Target, a PIN domain-containing protein from Pseudomonadota: MPNLPFPRVVLDTNTVMALWLFEDPALARLRDAIEVRQFTLVTRADALDELRHVLAYRQFGVAAERQAAILTGYAARVTLLPDRDGPALVDAPAQALPALPLCRDRDDQKFLEIARDGEASHLISRDKALLKLNRHRLLRSLFAVLTPENFAQAFASR

Starting design, an 84-residue minibinder: HMTQAQIRAKVAMIKAQAYNLLFDLIMGKMSPEELLEKLLALRKDHDEFVREEGEYFTEEQKEKLKEYKKLIEELIKEVREKLQ

This is the structural model for those sequences.
């Protein structure tokens, strides 16, 4: 029993923004659970780079020091996977990864890859294109795709 | 009447809703038609909140809600231009 790993979870970029930049009150319980490390966050360098760029969009009006604080805080909470095109792919060519459905938004395909490669139980998103893939035939044995609200509710029920 | 704790929570919720819609606009995550629908609903909710509870706002709360209203109106304008 005590040797079971914490659940591994992937957050898409808008979920990270909602948790720590927008500080969405609907996500307060989820934010608290993450901050006390009740489960493991998994990401990849390209998703972190997307977060860095989005935090810097002028329209959000975020001071540079707050951008850095959010990015550094999130990076400290996550476990990084190898780069998509890095040596891990070259060094393990004989083993096929499970197939993934195609997300209509190509920029979000990386989150499906991260969840598969990181053996996450959940990908957390409010994006309809990703949520539409929940319970897809190819994902049934891999991971669920839930909103932050639904994940927080399911996590509390555990 | 709402308590101050309830007013603070509502102010925070309006902020989060406005910024979530800004994210969806910037990142192209939602159609302009759906964005406009949600923005008009948020503006209505904001305006009703101000009308019904405004005499109980602190000065800080008044300033925040003015800021969020400006953002909502700017987003509505931008989305309407995309629909033309």
């Amino acid at each position: 029993m005590p040797n079971l790993p914490f659940p591994r979870v992937v957050l898409d970029t808008n979920t990270v923004m909602a948790l720590w930049l927008f500080e969405d009150p609907a996500l307060a319980r989820l934010r608290d659970a993450i901050e006390v490390r009740q489960f493991t966050l998994v990401t990849r360098a390209d998703a972190l780079d997307e977060l860095r760029h989005v935090l810097a969009y002028r329209q959000f009006g975020v001071a540079a020091e707050r951008q850095a604080a959010i990015l550094t805080g999130y990076a400290a909470r996550v476990t990084l996977l190898p780069d998509r095109d890095g040596p891990a792919l070259v060094d393990a060519p004989a083993q096929a990864l499970p197939a993934l459905p195609l997300c209509r938004d190509r920029d979000d395909q990386k989150f499906l890859e991260i969840a598969r490669d990181g053996e996450a139980s959940h990908l957390i998103s409010r994006d309809k294109a990703l949520l539409k893939l929940n319970r897809h035939r190819l994902l049934r044995s891999l991971f669920a795709v839930l909103t932050p609200e639904n994940f927080a509710q399911a996590f509390a029920s555990r | 009447h709402m308590t101050q704790a309830q007013i603070r929570a509502k102010v925070a919720m309006i902020k989060a809703q406005a910024y979530n819609l800004l994210f969806d606009l910037i990142m192209g995550k939602m159609s302009p038609e759906e964005l406009l629908e949600k923005l008009l609903a948020l503006r209505k909710d904001h305006d009703e909140f101000v009308r019904e509870e405004g005499e109980y706002f602190t000065e800080e709360q008044k300033e925040k809600l003015k800021e969020y209203k400006k953002l909502i109106e700017e987003l509505i304008k931008e989305v309407r231009e995309k629909l033309q």

The binder lays its first helix across a largely hydrophobic patch formed by target Met17, Phe22, Val54, Tyr57 and Phe60. On one side is a target loop carrying Asp24, Pro25 and Ala26. On another is an acidic cluster of target Asp105, Asp108 and Asp127, with Arg126 and Lys128 nearby.

All structures and outcomes here are computed, not measured. Each variant is compared with the reference, meaning the best design so far.

## Round 1: Y19V

Binder Tyr19, in the first helix, rests against target Phe22 and Phe60. Y19V is predicted to weaken binding greatly, so tyrosine stays. The variant cannot be placed reliably on the target, which leaves no contacts to interpret. Valine is short and beta-branched, so it may both fall short of the patch and destabilize the helix.

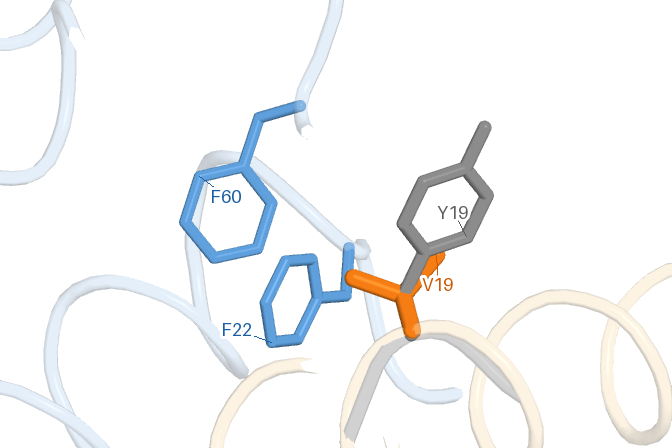
Y19V overlaid on the starting pose, with the old side chain gray, the new one orange, and target Phe22 and Phe60 blue. These views use one predicted model apiece and draw its polar contacts as dashes; only those that persist from model to model count as bonds in the text.

## Round 2: M13R

Binder Met13, earlier in that helix, only grazes target Pro25. Binding-wise, the M13R variant is predicted to be essentially unchanged, and it is not kept. Arginine makes the same marginal contact, and its charge apparently finds no partner.

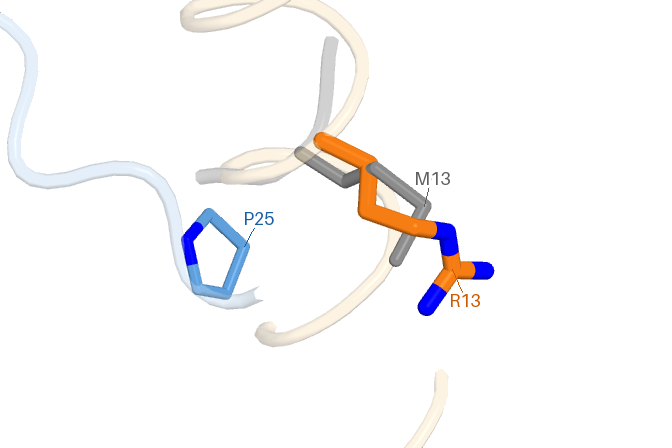
M13R beside target Pro25.

## Round 3: Y19E

Y19E puts an acid in place of the binder ring that meets target Phe22 and Phe60. The variant's modelled grip neither tightens nor loosens appreciably, so the reference stands. Glutamate loses Phe60 but still lies against Phe22. Its methylene groups may supply enough nonpolar surface, and it suits a helix better than valine does.

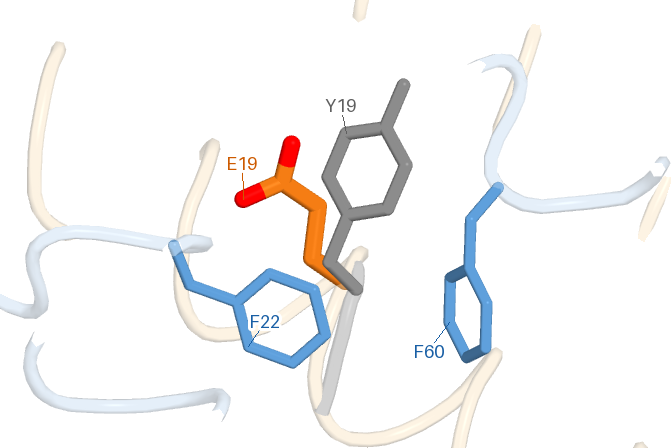
Y19E with target Phe22 and Phe60.

## Round 4: A9Y

Binder Ala9, in the first helix, scarcely reaches target Pro25. A9Y improves predicted binding and becomes the reference. Tyrosine sits against Pro25, while binder Asn20 loses its hydrogen bond to target Asp24. Aromatic rings pair well with proline, which probably outweighs that loss.

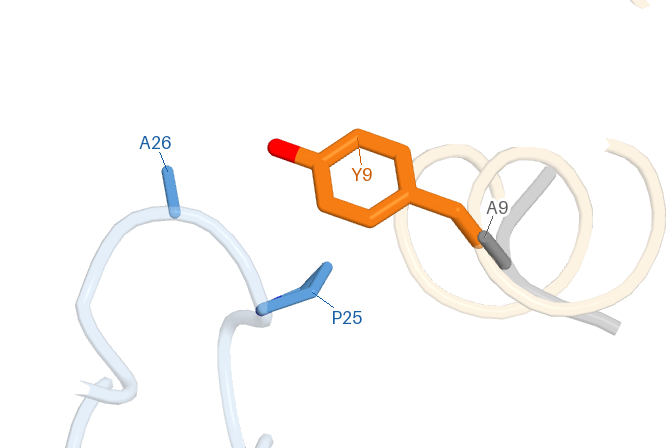
A9Y with target Pro25 and Ala26.

## Round 5: M13R with Tyr9

With Tyr9 present, binder Met13 makes fuller contact with target Pro25. Binding-wise, the M13R variant is now predicted to be greatly improved, making A9Y/M13R the reference. Arg13 forms a salt bridge with target Asp24 and lies along Pro25 and Ala26, despite the like charge of target Arg126 nearby. The same substitution was neutral in round 2, so Tyr9 probably seats this part of the helix where arginine can reach the acid.

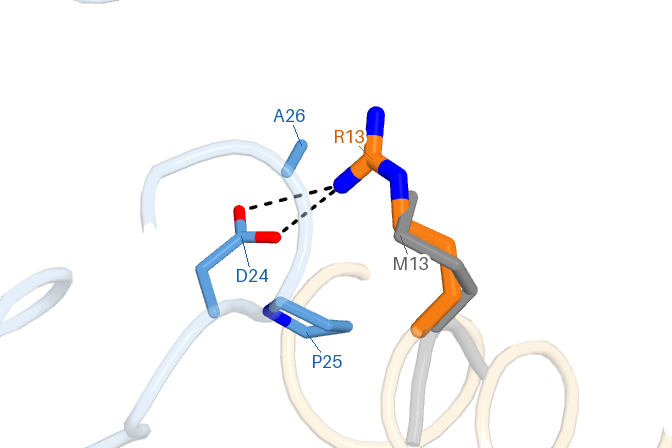
M13R with target Asp24, Pro25 and Ala26.

## Round 6: I26L

Binder Ile26, near the end of the first helix, contacts target Tyr57, Gln59 and Phe60. The computed grip of the I26L variant tightens, and the substitution is carried forward. Leucine touches the same residues, so the contacts do not explain the gain. Its greater helix propensity or a closer fit could contribute.

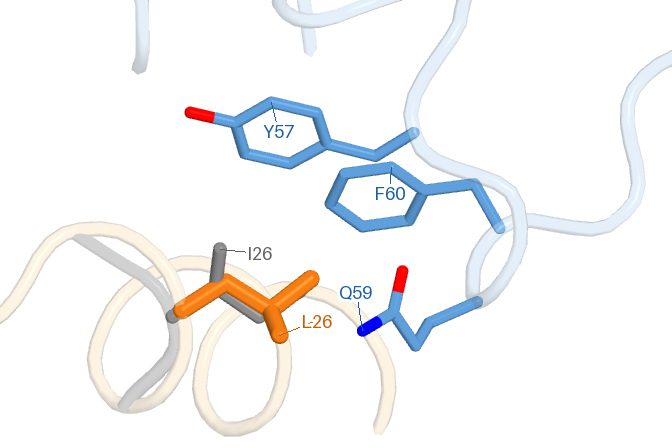
I26L with target Tyr57, Gln59 and Phe60.

## Round 7: K29R

Binder Lys29, in the loop after the first helix, forms salt bridges with target Asp105, Asp108 and Asp127. K29R weakens predicted binding and is dropped. Arginine still pairs with Asp108 and Asp127, pressing against the latter, but trades Asp105 for target Asp12. Since the charge is preserved, the bulkier guanidinium group may be the problem.

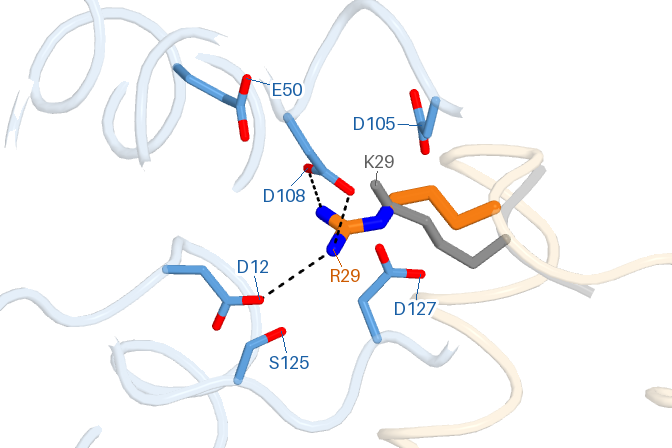
K29R among target Asp12, Glu50, Asp105, Asp108, Ser125 and Asp127.

## Round 8: Y9S

Y9S replaces the binder ring on target Pro25 with a small polar side chain. Binding-wise, the variant is predicted to be severely impaired, so Tyr9 stays. Serine hardly meets the proline, and binder Arg13 loses its salt bridge to target Asp24 and its contact with Ala26. Binder Asn20 regains its hydrogen bond to target Asp24, and Arg13 is no longer close to target Arg126, but neither appears to compensate. This supports the idea that Tyr9 positions Arg13.

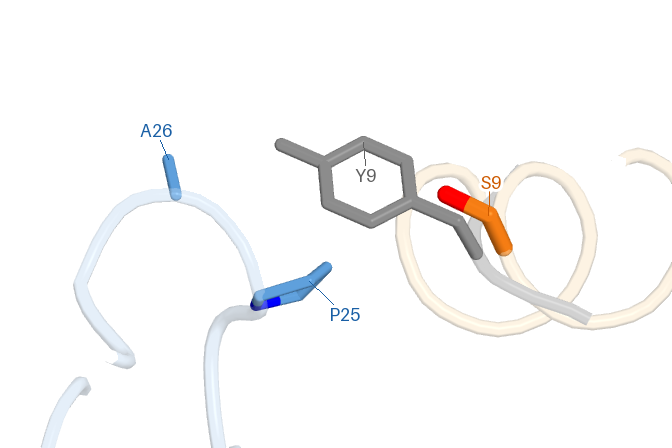
Y9S with target Pro25 and Ala26.

## Round 9: K29Y

K29Y swaps the binder lysine that pairs with the target's acidic cluster for a neutral ring. The variant's predicted grip loosens, and lysine is retained. Tyrosine only brushes target Glu50, Asp105, Asp108 and Asp127. It seems to add bulk without offering anything in place of the salt bridges.

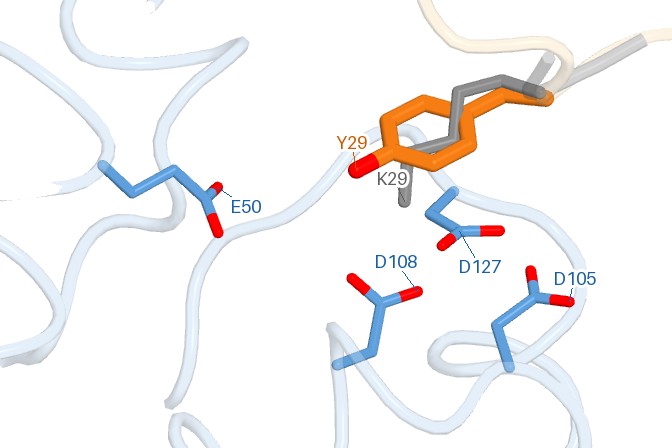
K29Y among target Glu50, Asp105, Asp108 and Asp127.

## Round 10: Y19M

In the current reference, binder Tyr19 leans on target Phe22. Y19M has no appreciable effect on predicted binding and is not adopted. Methionine reaches both target Phe22 and Phe60, so a flexible hydrophobic chain seems an adequate stand-in for the ring.

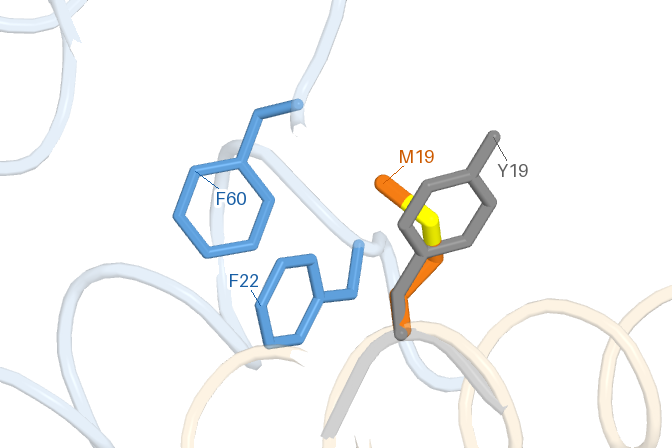
Y19M with target Phe22 and Phe60.

## Round 11: F23V

Binder Phe23 projects from the first helix among target Thr13, Asn14, Met17, Phe22, Val54 and Phe60. Binding-wise, the F23V variant is heavily impaired in the prediction, so phenylalanine stays. Valine keeps only Phe22 and Phe60, probably leaving the center of the site underfilled. A new hydrogen bond from binder Asp24 to target Asn14 does not make up for it.

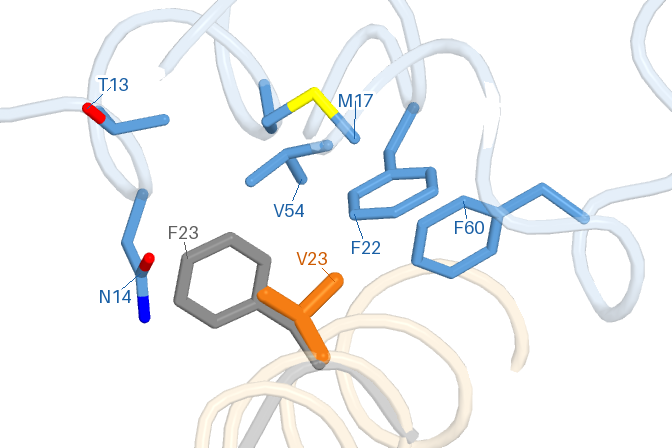
F23V among target Thr13, Asn14, Met17, Phe22, Val54 and Phe60.

## Round 12: Y9V

Y9V places a small hydrophobic residue where binder Tyr9 covers target Pro25. The variant's modelled grip loosens sharply, and the reference stands. Valine only skims Pro25, and binder Arg13 loses its hold on target Asp24, Pro25 and Ala26, although binder Asn20 again bonds to that aspartate. Taken with serine, this suggests that position 9 needs size or a ring, beyond hydrophobicity alone.

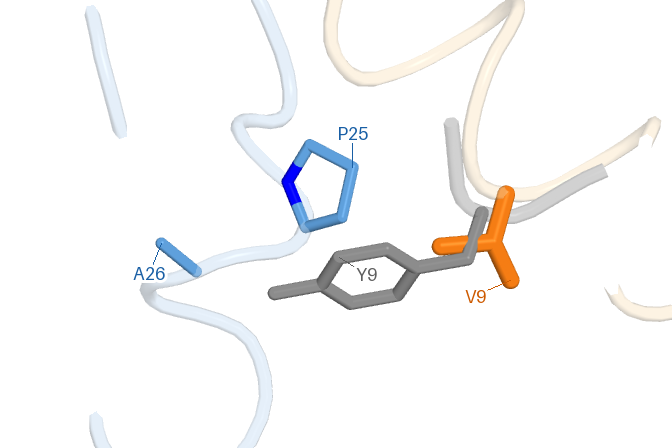
Y9V with target Pro25 and Ala26.

## Round 13: Y19F

Y19F removes the hydroxyl from binder Tyr19, which contacts target Phe22. It has essentially no effect on computed binding, and tyrosine remains. Phenylalanine keeps the contact, so the hydroxyl looks dispensable. Every tolerated replacement here reaches Phe22 and lacks valine's beta branch.

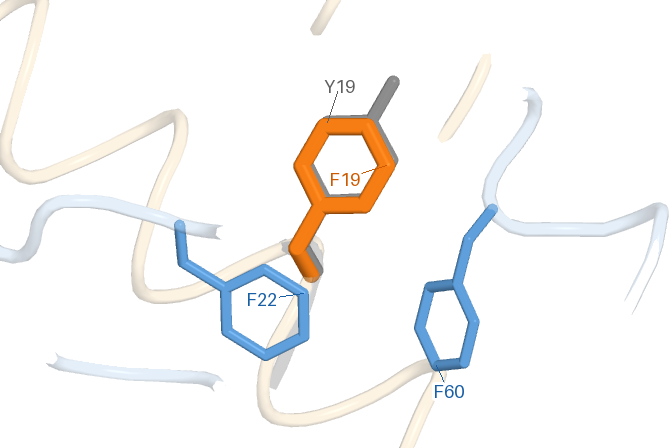
Y19F with target Phe22 and Phe60.

## Round 14: E34K

Binder Glu34, in the second helix, forms a salt bridge with target Lys128. Binding-wise, the E34K variant is predicted to be about unchanged, and it is not kept. The bridge gives way to neighboring positive charges at little apparent cost, perhaps because these flexible side chains are screened by water.

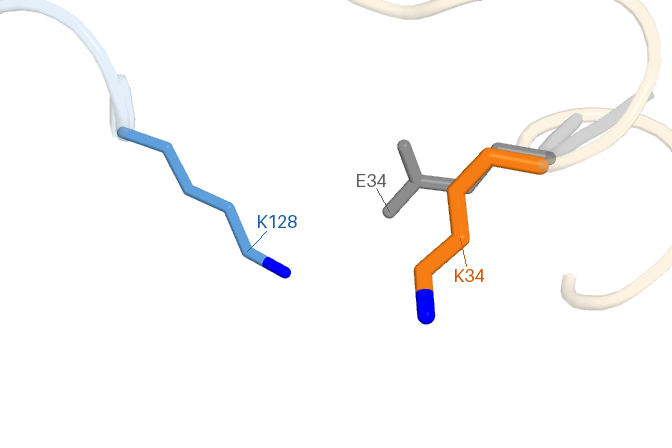
E34K beside target Lys128.

## Round 15: D24F

The binder's own Asp24, in the first helix, makes only glancing contact with target Asn14. The predicted grip of the D24F variant tightens, and it becomes the reference. Phenylalanine lies against target Asn14, Arg126 and Asp127. Polar residues also offer surfaces that a ring can cover, and removing a negative charge near Asp127 may help too.

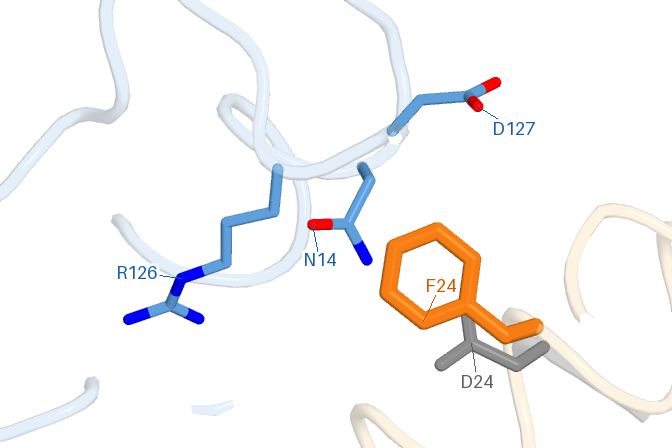
D24F with target Asn14, Arg126 and Asp127.

## Round 16: K29N

Binder Lys29 still bridges to target Asp105, Asp108 and Asp127, and now also rests against Asp127. K29N has little or no effect on predicted binding, so lysine stays. Asparagine gives up the salt bridges but remains against Asp127 and hydrogen-bonds to it. At least with binder Phe24 present, a compact polar fit may serve as well as a positive charge.

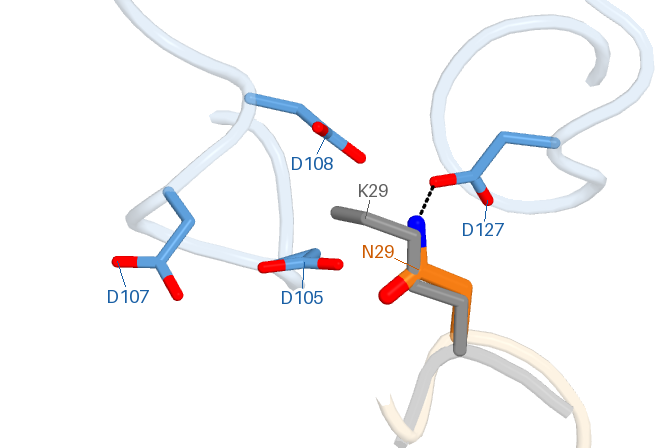
K29N among target Asp105, Asp107, Asp108 and Asp127.

## Round 17: N20D

Binder Asn20, in the first helix, hydrogen-bonds to target Asn14 in this reference. Binding-wise, the N20D variant is computed to be roughly unchanged, and it is not adopted. Aspartate keeps that bond and adds a salt bridge with target Arg126. The cost of stripping water from the new charge may cancel the benefit.

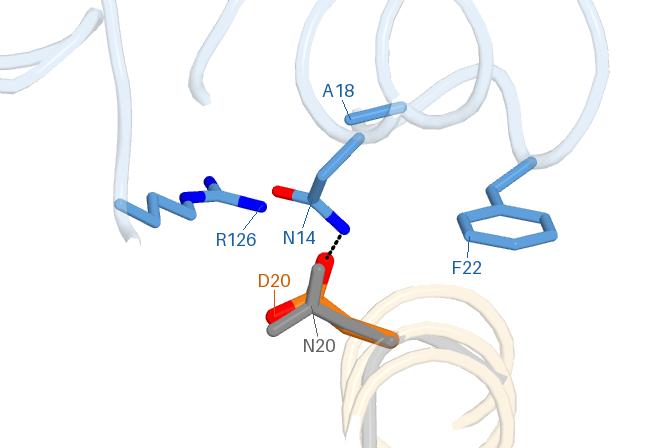
N20D with target Asn14, Ala18, Phe22 and Arg126.

## The final design and what the target favors

The best design is A9Y/M13R/D24F/I26L, predicted to bind far better than the start: HMTQAQIRYKVARIKAQAYNLLFFLLMGKMSPEELLEKLLALRKDHDEFVREEGEYFTEEQKEKLKEYKKLIEELIKEVREKLQ

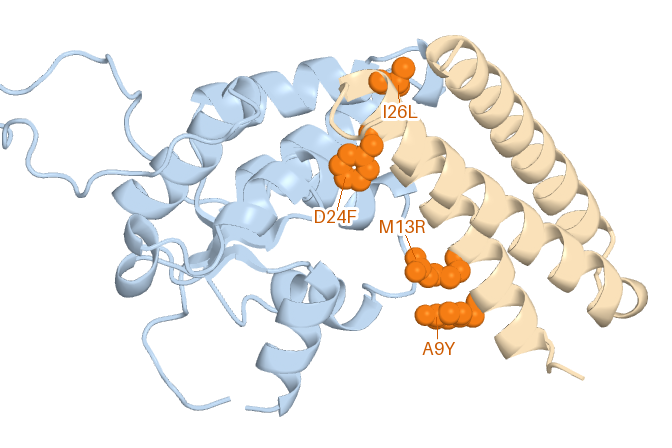
The final complex, with the target pale blue, the binder pale orange, and side chains that differ from the start as orange spheres.

The predictions favor a binder helix anchored by a large hydrophobic residue, here Phe23, in the target's central patch. Beside it, they prefer leucine to isoleucine at binder position 26, and phenylalanine to aspartate at 24. At the target's Asp24 to Ala26 loop, they favor binder Tyr9 and Arg13 together, with the ring on the proline and the arginine paired with the acid. Arginine helps only with that tyrosine among the variants tried.

Other binder positions allow more choice. Position 19 accepts tyrosine, phenylalanine, methionine or glutamate, all of which reach target Phe22. Position 29 accepts lysine or asparagine against the acidic cluster. Salt bridges alone are a poor guide, since adding one at 20 or breaking one at 34 hardly changes predicted binding.

The predictions argue against bulky arginine or tyrosine at binder position 29, and most strongly against serine or valine at 9 and valine at 19 or 23.